User: How can a small binder fit a helical surface where basic and acidic patches flank exposed hydrophobic side chains? The target is tubulin-specific chaperone A from Tilletia.

Target sequence: MSANILRQLKIKTGVVSRLIKEETSYEKEAEKQEAHIQSLIQKGEDEWTINKQKQVLKESRDMIPDTTRRLTAAVSDLELVLEGLDEEASQSNEAQAARETLKEAAKARQEAGGPSAE

Starting 71-residue minibinder: QTLEQYVEEKFAKLDDDENFQFAPETIQRINNEYLRLKAMFLSAKGRDRRYWRFMSRLLKQLMERIKKNSQ

Co-folded model of the target and the binder:
């Protein structure tokens, strides 16, 4: 079993894990910004201020599909590494962590509003 | 090696050894890349803005974790 492959699993698992967190982070930023805009409208803030905040909302929303594309690519990359492992590497803690992270990635996509198994 | 993979390698090192101390030149490189990408993100209006926003946030997260471990 090569220490290099276990290191690659750890690095690629980290990439997937952080992309999941960033996707959720941008979703939450968009929700907060939407609520903020509604507050400004209720306070009667000027149109220019409200439109600037709508641009901020659009930028956060645009990050979501961009982050999803990166996550999909990172998931595929990690899956290929897992597929090529020998038996000893497949039993490693790094391989187990990678599989758990892939489960979390699949769960995150279901929660992001795509059709679910449900 | 992409910058994202470089950053994840540093995270992995800290995950393995939370007390690990990176060399001062490594810390300086991380800080310089953060400042460079942050400046690009703040000044950009084009299609590369999303990459720079993503990477600058990732570098900032790494810097904060390094700072926490050194205190």
């Amino acid at each position: 079993m090569s220490a290099n492959i276990l290191r690659q699993l750890k690095i690629k698992t980290g990439v997937v894990s952080r992309l999941i967190k960033e996707e959720t982070s941008y979703e939450k930023e968009a929700e907060k910004q939407e609520a903020h805009i509604q507050s400004l409208i209720q306070k009667g803030e000027d149109e220019w201020t409200i439109n600037k905040q709508k641009q901020v909302l659009k930028e956060s929303r645009d990050m979501i599909p961009d982050t999803t594309r990166r996550l999909t690519a990172a998931v595929s990359d990690l899956e290929l590494v897992l597929e090529g492992l020998d038996e000893e590497a497949s039993q490693s803690n790094e391989a187990q962590a990678a599989r758990e992270t892939l489960k979390e990635a699949a769960k995150a996509r279901q929660e992001a509003g795509g059709p679910s198994a449900e | 090696q992409t910058l994202e993979q470089y950053v994840e390698e540093k995270f992995a090192k800290l995950d393995d050894d939370e007390n690990f101390q990176f060399a001062p030149e490594t810390i300086q490189r991380i800080n310089n890349e953060y400042l460079r990408l942050k400046a690009m993100f703040l000044s950009a209006k084009g299609r590369d803005r999303r990459y720079w926003r993503f990477m600058s946030r990732l570098l900032k997260q790494l810097m904060e974790r390094i700072k926490k471990n050194s205190q």

Reply: It has to pair charges while covering nonpolar surface. Each candidate is compared with the parent sequence, meaning the best design so far. All structures and outcomes here are computed predictions about the interface, not measurements.

User: In binder helix 1, Phe11 lies against target Arg18. What does aspartate in its place do?

Reply: Binding is predicted to stay about the same. Asp11 forms a salt bridge with that arginine, while binder Ala12 leaves target Lys10. The charge pair may simply offset the lost packing, and Phe11 stays.

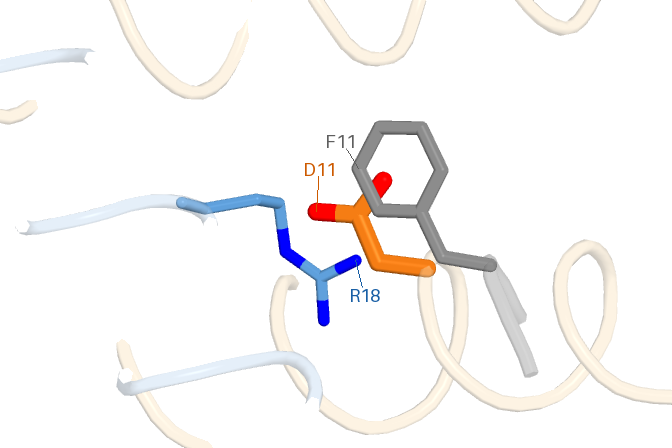
Aspartate (orange) in place of Phe11 (gray), with target Arg18 (blue). In every panel, a dashed line is a polar contact in that particular model; some don't hold up in repeat predictions, and the text doesn't count them.

User: Arg57, in binder helix 3, forms salt bridges with target Glu22 and Glu29, hydrogen-bonds to Ser25 and rests on Tyr26. What about glutamine there?

Reply: This mutation is predicted to impair binding severely. No reliable binding arrangement emerges, probably because a shorter, neutral side chain cannot replace the charge pairing.

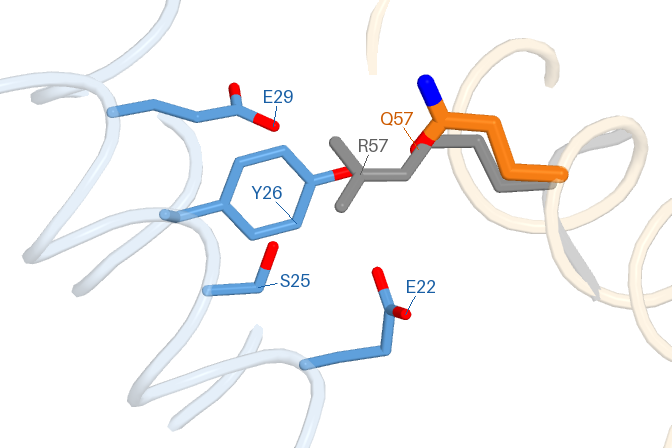
Glutamine in place of Arg57, overlaid on the parent's pose, with target Glu22, Ser25, Tyr26 and Glu29.

User: Binder Arg50, also in helix 3, contacts target Asp62 and Met63 and pairs with Asp66. And lysine in its place?

Reply: Predicted binding is essentially unchanged, so Arg50 stays. Lysine still meets target Met63 and Asp66 but forms no salt bridge, suggesting that this particular bridge is dispensable.

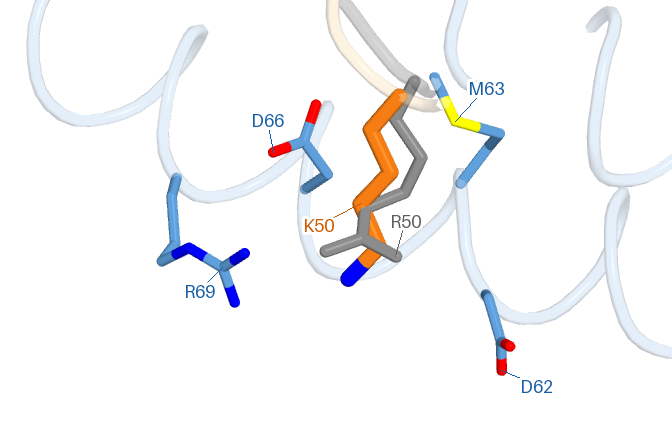
Lysine in place of Arg50, with target Asp62, Met63, Asp66 and Arg69.

User: What about aspartate in place of Arg50, against that same patch?

Reply: That is predicted to destabilize the complex, and the binder's placement becomes uncertain. Repulsion from target Asp62 and Asp66 is a plausible cause.

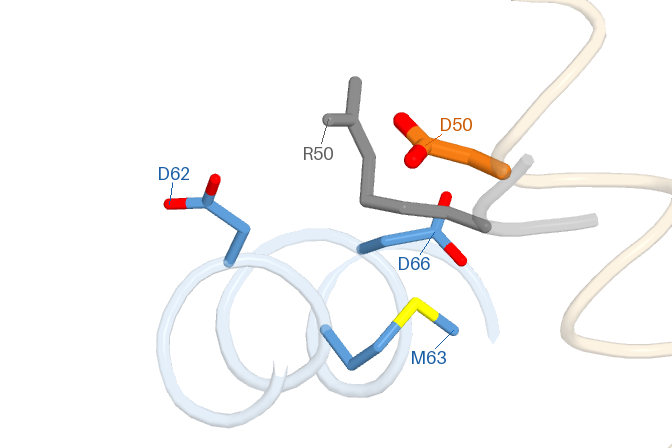
Aspartate in place of Arg50, with target Asp62, Met63 and Asp66.

User: Phe54, in binder helix 3, leans on target Leu19 and Glu22. How does aspartate fare there?

Reply: It is predicted to destabilize the complex greatly, leaving no dependable pose. It likely removes nonpolar packing while bringing negative charge near target Glu22.

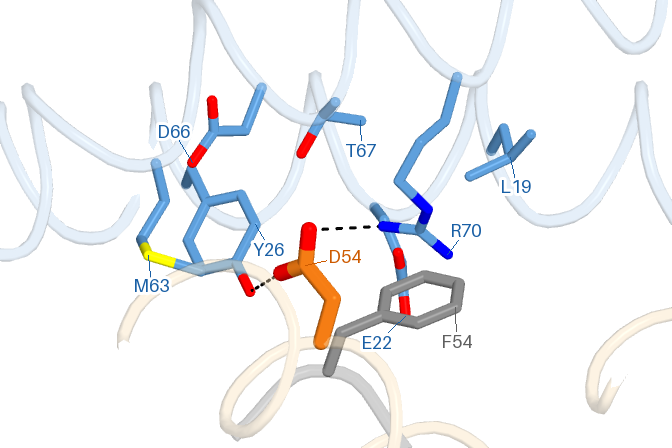
Aspartate in place of Phe54, with target residues including Leu19, Glu22 and Arg70.

User: And glycine in place of binder Arg50, removing the side chain that meets target Asp62, Met63 and Asp66?

Reply: Glycine is predicted to impair binding, and the docking is unresolved. Together with the lysine and aspartate results, this suggests that the position prefers a long, positive side chain.

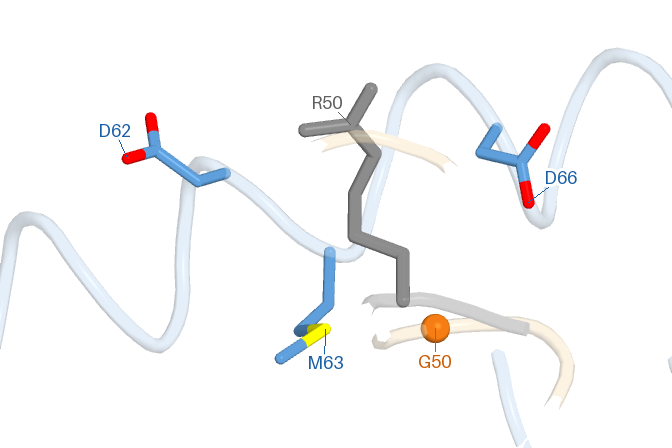
Glycine in place of Arg50, with target Asp62, Met63 and Asp66.

User: Binder Arg53, in helix 3, pairs with target Glu29 and touches Met63. What does leucine do there?

Reply: The complex is predicted to be about as stable, and Arg53 stays. Leucine keeps the methionine contact without the salt bridge, so nonpolar packing may be enough here.

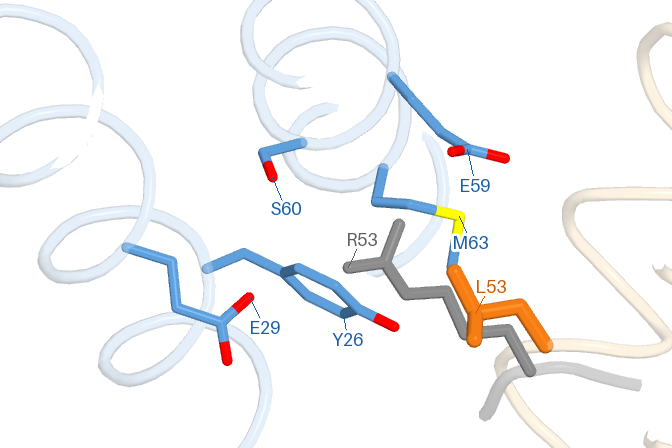
Leucine in place of Arg53, with target residues including Glu29 and Met63.

User: What about serine in place of binder Arg49, which pairs with target Glu59 from helix 3?

Reply: Little change in binding is predicted. Serine makes no lasting target contact, so the bridge appears to add little. The starting design remains the parent sequence.

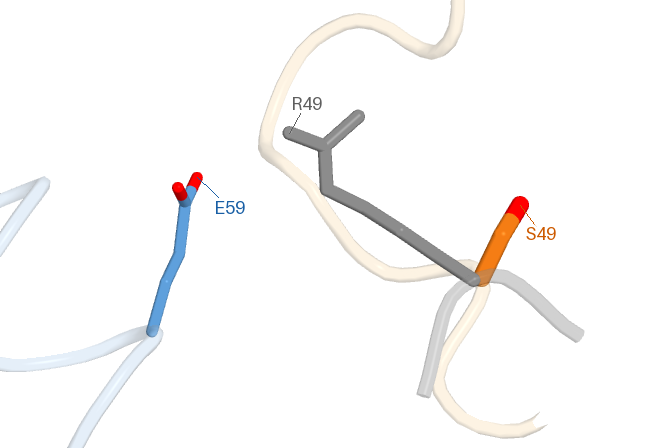
Serine in place of Arg49, with target Glu59.

User: Leu58, in binder helix 3, sits against target Arg18. And tyrosine in its place?

Reply: This mutation is predicted to impair binding. There is no trustworthy pose to inspect, though the larger ring may crowd the interface.

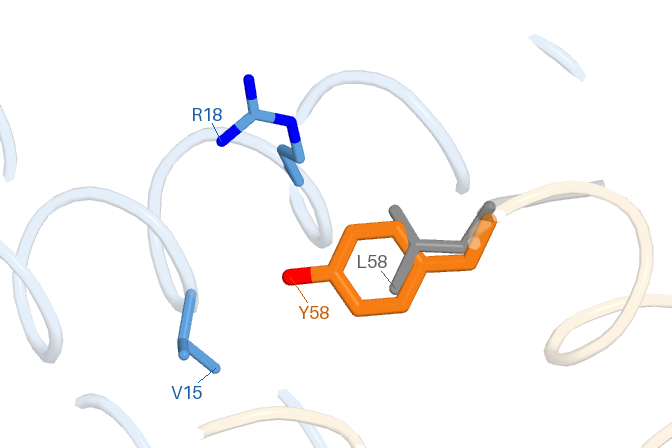
Tyrosine in place of Leu58, with target Val15 and Arg18.

User: Binder Arg47, in helix 3, has no persistent target contact. What does glutamate do there?

Reply: It is predicted to improve binding, and this candidate becomes the parent sequence. Glu47 also lacks a steady partner, while binder Phe54 and Leu58 lose contact with target Glu22 and Arg18, respectively. The contacts don't explain the gain; less repulsion within this arginine-rich helix is one possibility.

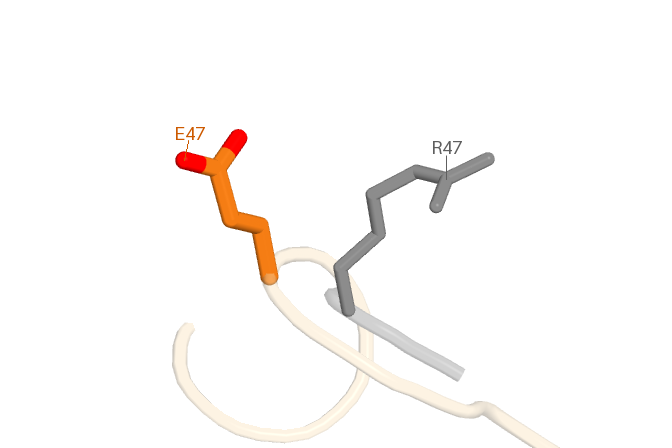
Glutamate in place of Arg47, with no target residue near enough to show.

User: Glu8, in binder helix 1, touches target Val15 and forms a salt bridge with Arg18. What about aspartate?

Reply: Aspartate is predicted to stabilize the complex greatly and joins Glu47 in the parent sequence. Its partners are the same, so contacts alone give no explanation. A shorter side chain might hold the charge pair with less loss of flexibility.

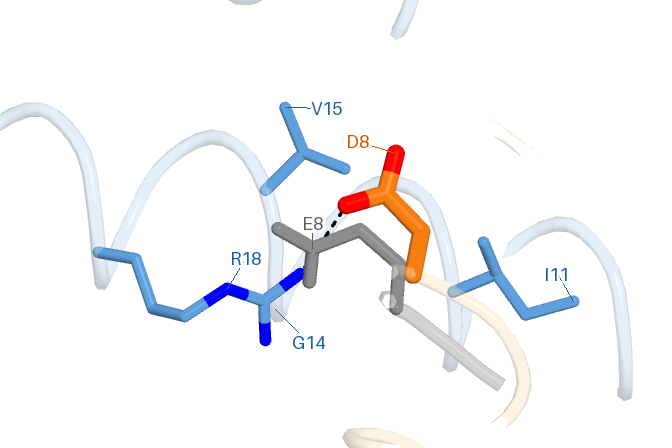
Aspartate in place of Glu8, with target Ile11, Gly14, Val15 and Arg18.

User: And glutamate in place of binder Lys13, a helix 1 residue with no regular target partner?

Reply: That is predicted to improve binding and is carried forward. Glu13 only grazes target Arg7, but binder Asp16 gains a salt bridge to that arginine, and binder Arg57 a hydrogen bond to target Tyr26. The charge reversal probably suits the target's basic patch.

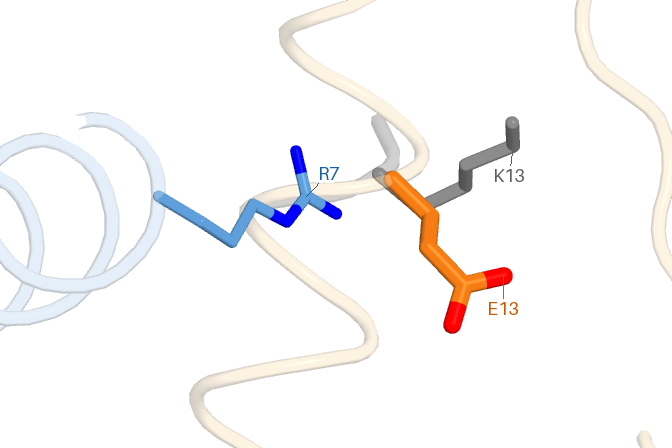
Glutamate in place of Lys13, with target Arg7.

User: Binder Glu9, in helix 1, just brushes target Arg7 and Ile11. How does proline fare there?

Reply: Proline is predicted to impair binding sharply. It keeps only a faint contact with target Arg7, and binder Arg57 loses its hydrogen bond to target Tyr26. Lacking a backbone amide hydrogen, proline may distort the helix.

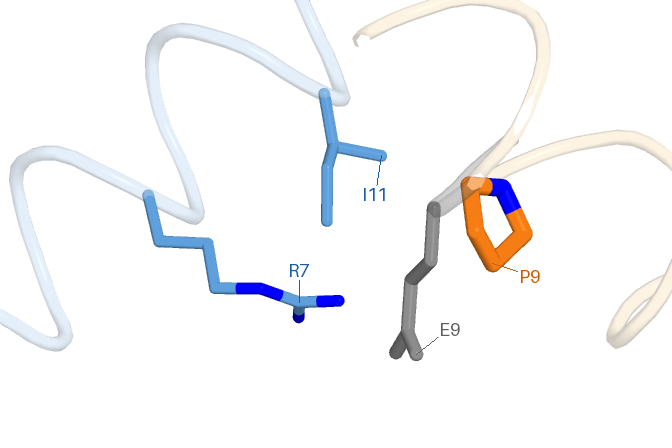
Proline in place of Glu9, with target Arg7 and Ile11.

User: Leu37, in binder helix 2, makes no sustained target contact. What about alanine?

Reply: The mutation is predicted to stabilize the complex and enters the parent sequence. Ala37 has no steady target contact either. Binder Arg53 trades target Glu29 for Glu59 and loses a hydrogen bond to Ser60, while binder Glu47 approaches the like-charged target Asp66. These shifts don't clearly explain the gain, though the binder's helices may settle differently.

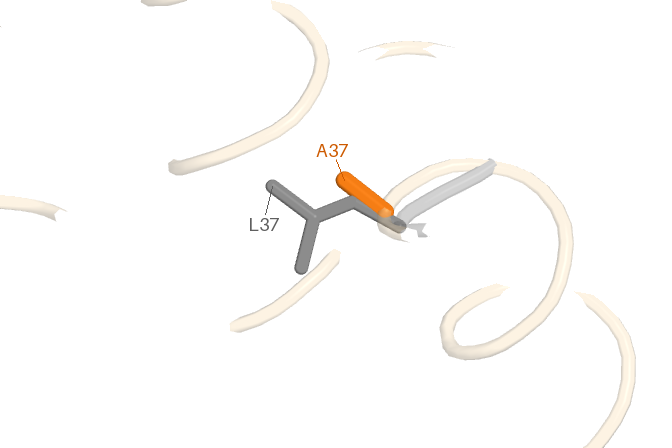
Alanine in place of Leu37, with no target residue near enough to show.

User: Binder Ala12, in helix 1, lightly touches target Ile11. And lysine in its place?

Reply: Lysine is predicted to destabilize the complex severely. It presses against target Arg7, Lys10 and Ile11, with its charge close to Arg7. Repulsion and crowding likely outweigh the added contact.

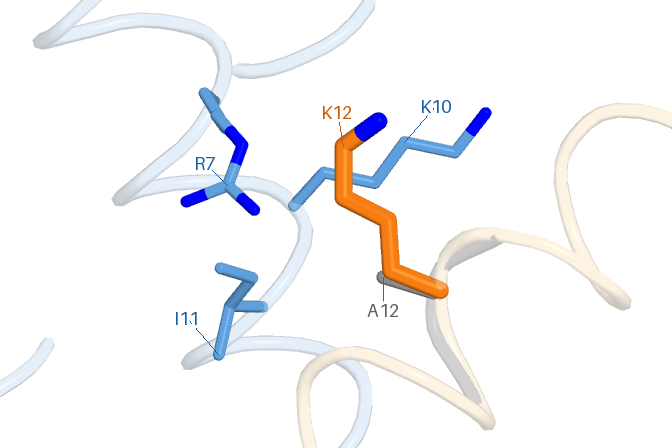
Lysine in place of Ala12, with target Arg7, Lys10 and Ile11.

User: What about tyrosine in place of binder Phe54, which now rests on target Arg70?

Reply: Predicted binding holds about level, so Phe54 stays. Tyrosine contacts both Leu19 and Arg70 on the target. Given the aspartate result, a large ring seems to suit this spot, with or without a hydroxyl.

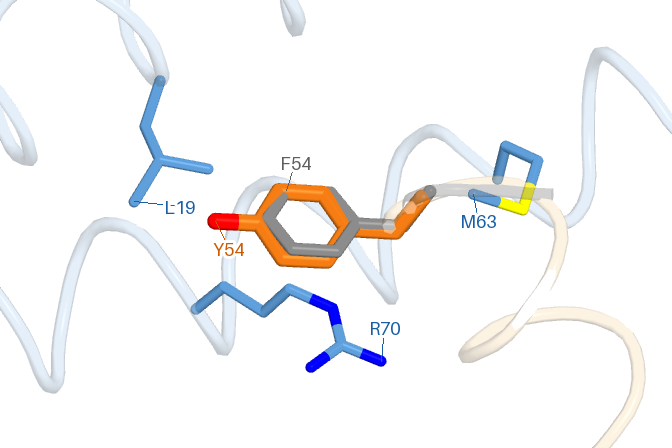
Tyrosine in place of Phe54, with target Leu19, Met63 and Arg70.

User: And methionine in place of binder Arg57, which now pairs with target Glu22 and Glu29 and hydrogen-bonds to Ser25 and Tyr26?

Reply: It is predicted to impair binding. Methionine merely skims target Glu22 and Tyr26. As with glutamine, a neutral side chain apparently cannot sustain arginine's polar network.

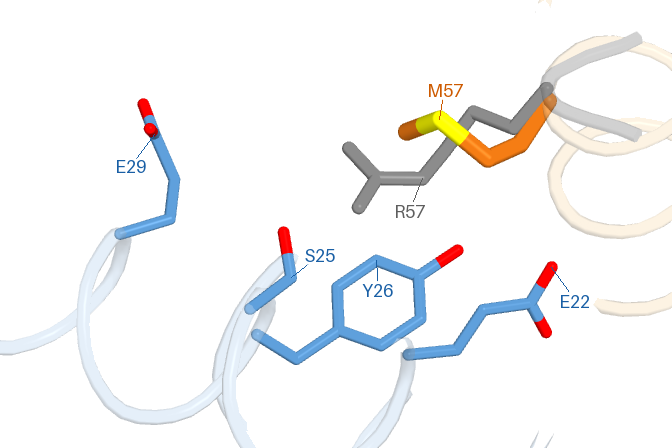
Methionine in place of Arg57, with target Glu22, Ser25, Tyr26 and Glu29.

User: Which candidate is best overall, and what does this target want?

Reply: The best carries aspartate in place of Glu8, glutamate in place of both Lys13 and Arg47, and alanine in place of Leu37. Together they are predicted to improve binding greatly over the start, with a confidently modelled interface.

Final sequence: QTLEQYVDEKFAELDDDENFQFAPETIQRINNEYLRAKAMFLSAKGEDRRYWRFMSRLLKQLMERIKKNSQ

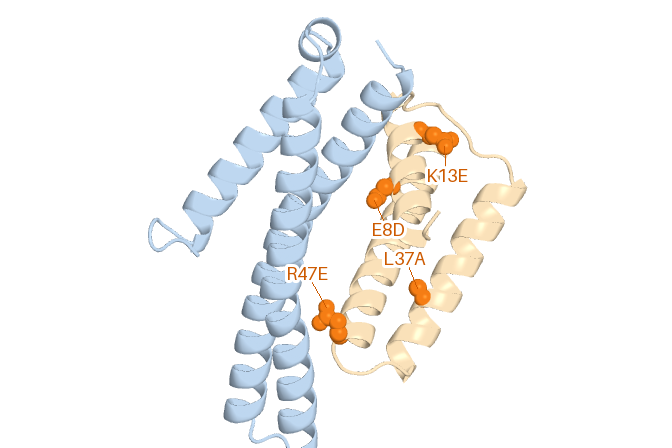
The final complex, with the target pale blue, the binder pale orange and the mutated side chains as orange spheres.

The predictions favor an acidic helix 1 along the target's basic patch. Binder Asp8 meets target Val15 and Arg18, binder Asp16 pairs with target Lys10, and glutamate is preferred to lysine at position 13. Binder position 12 does better with small alanine than with lysine.

On helix 3, they favor Arg57 for its network with target Glu22, Ser25, Tyr26 and Glu29, a long positive side chain at binder position 50, and an aromatic ring at 54. Binder positions 11, 49 and 53 tolerate the alternatives tried, while Ala37 and Glu47 appear to help indirectly.

In the binder, the predictions argue against proline at 9, lysine at 12, aspartate or glycine at 50, aspartate at 54, neutral replacements at 57 and bulky tyrosine at 58.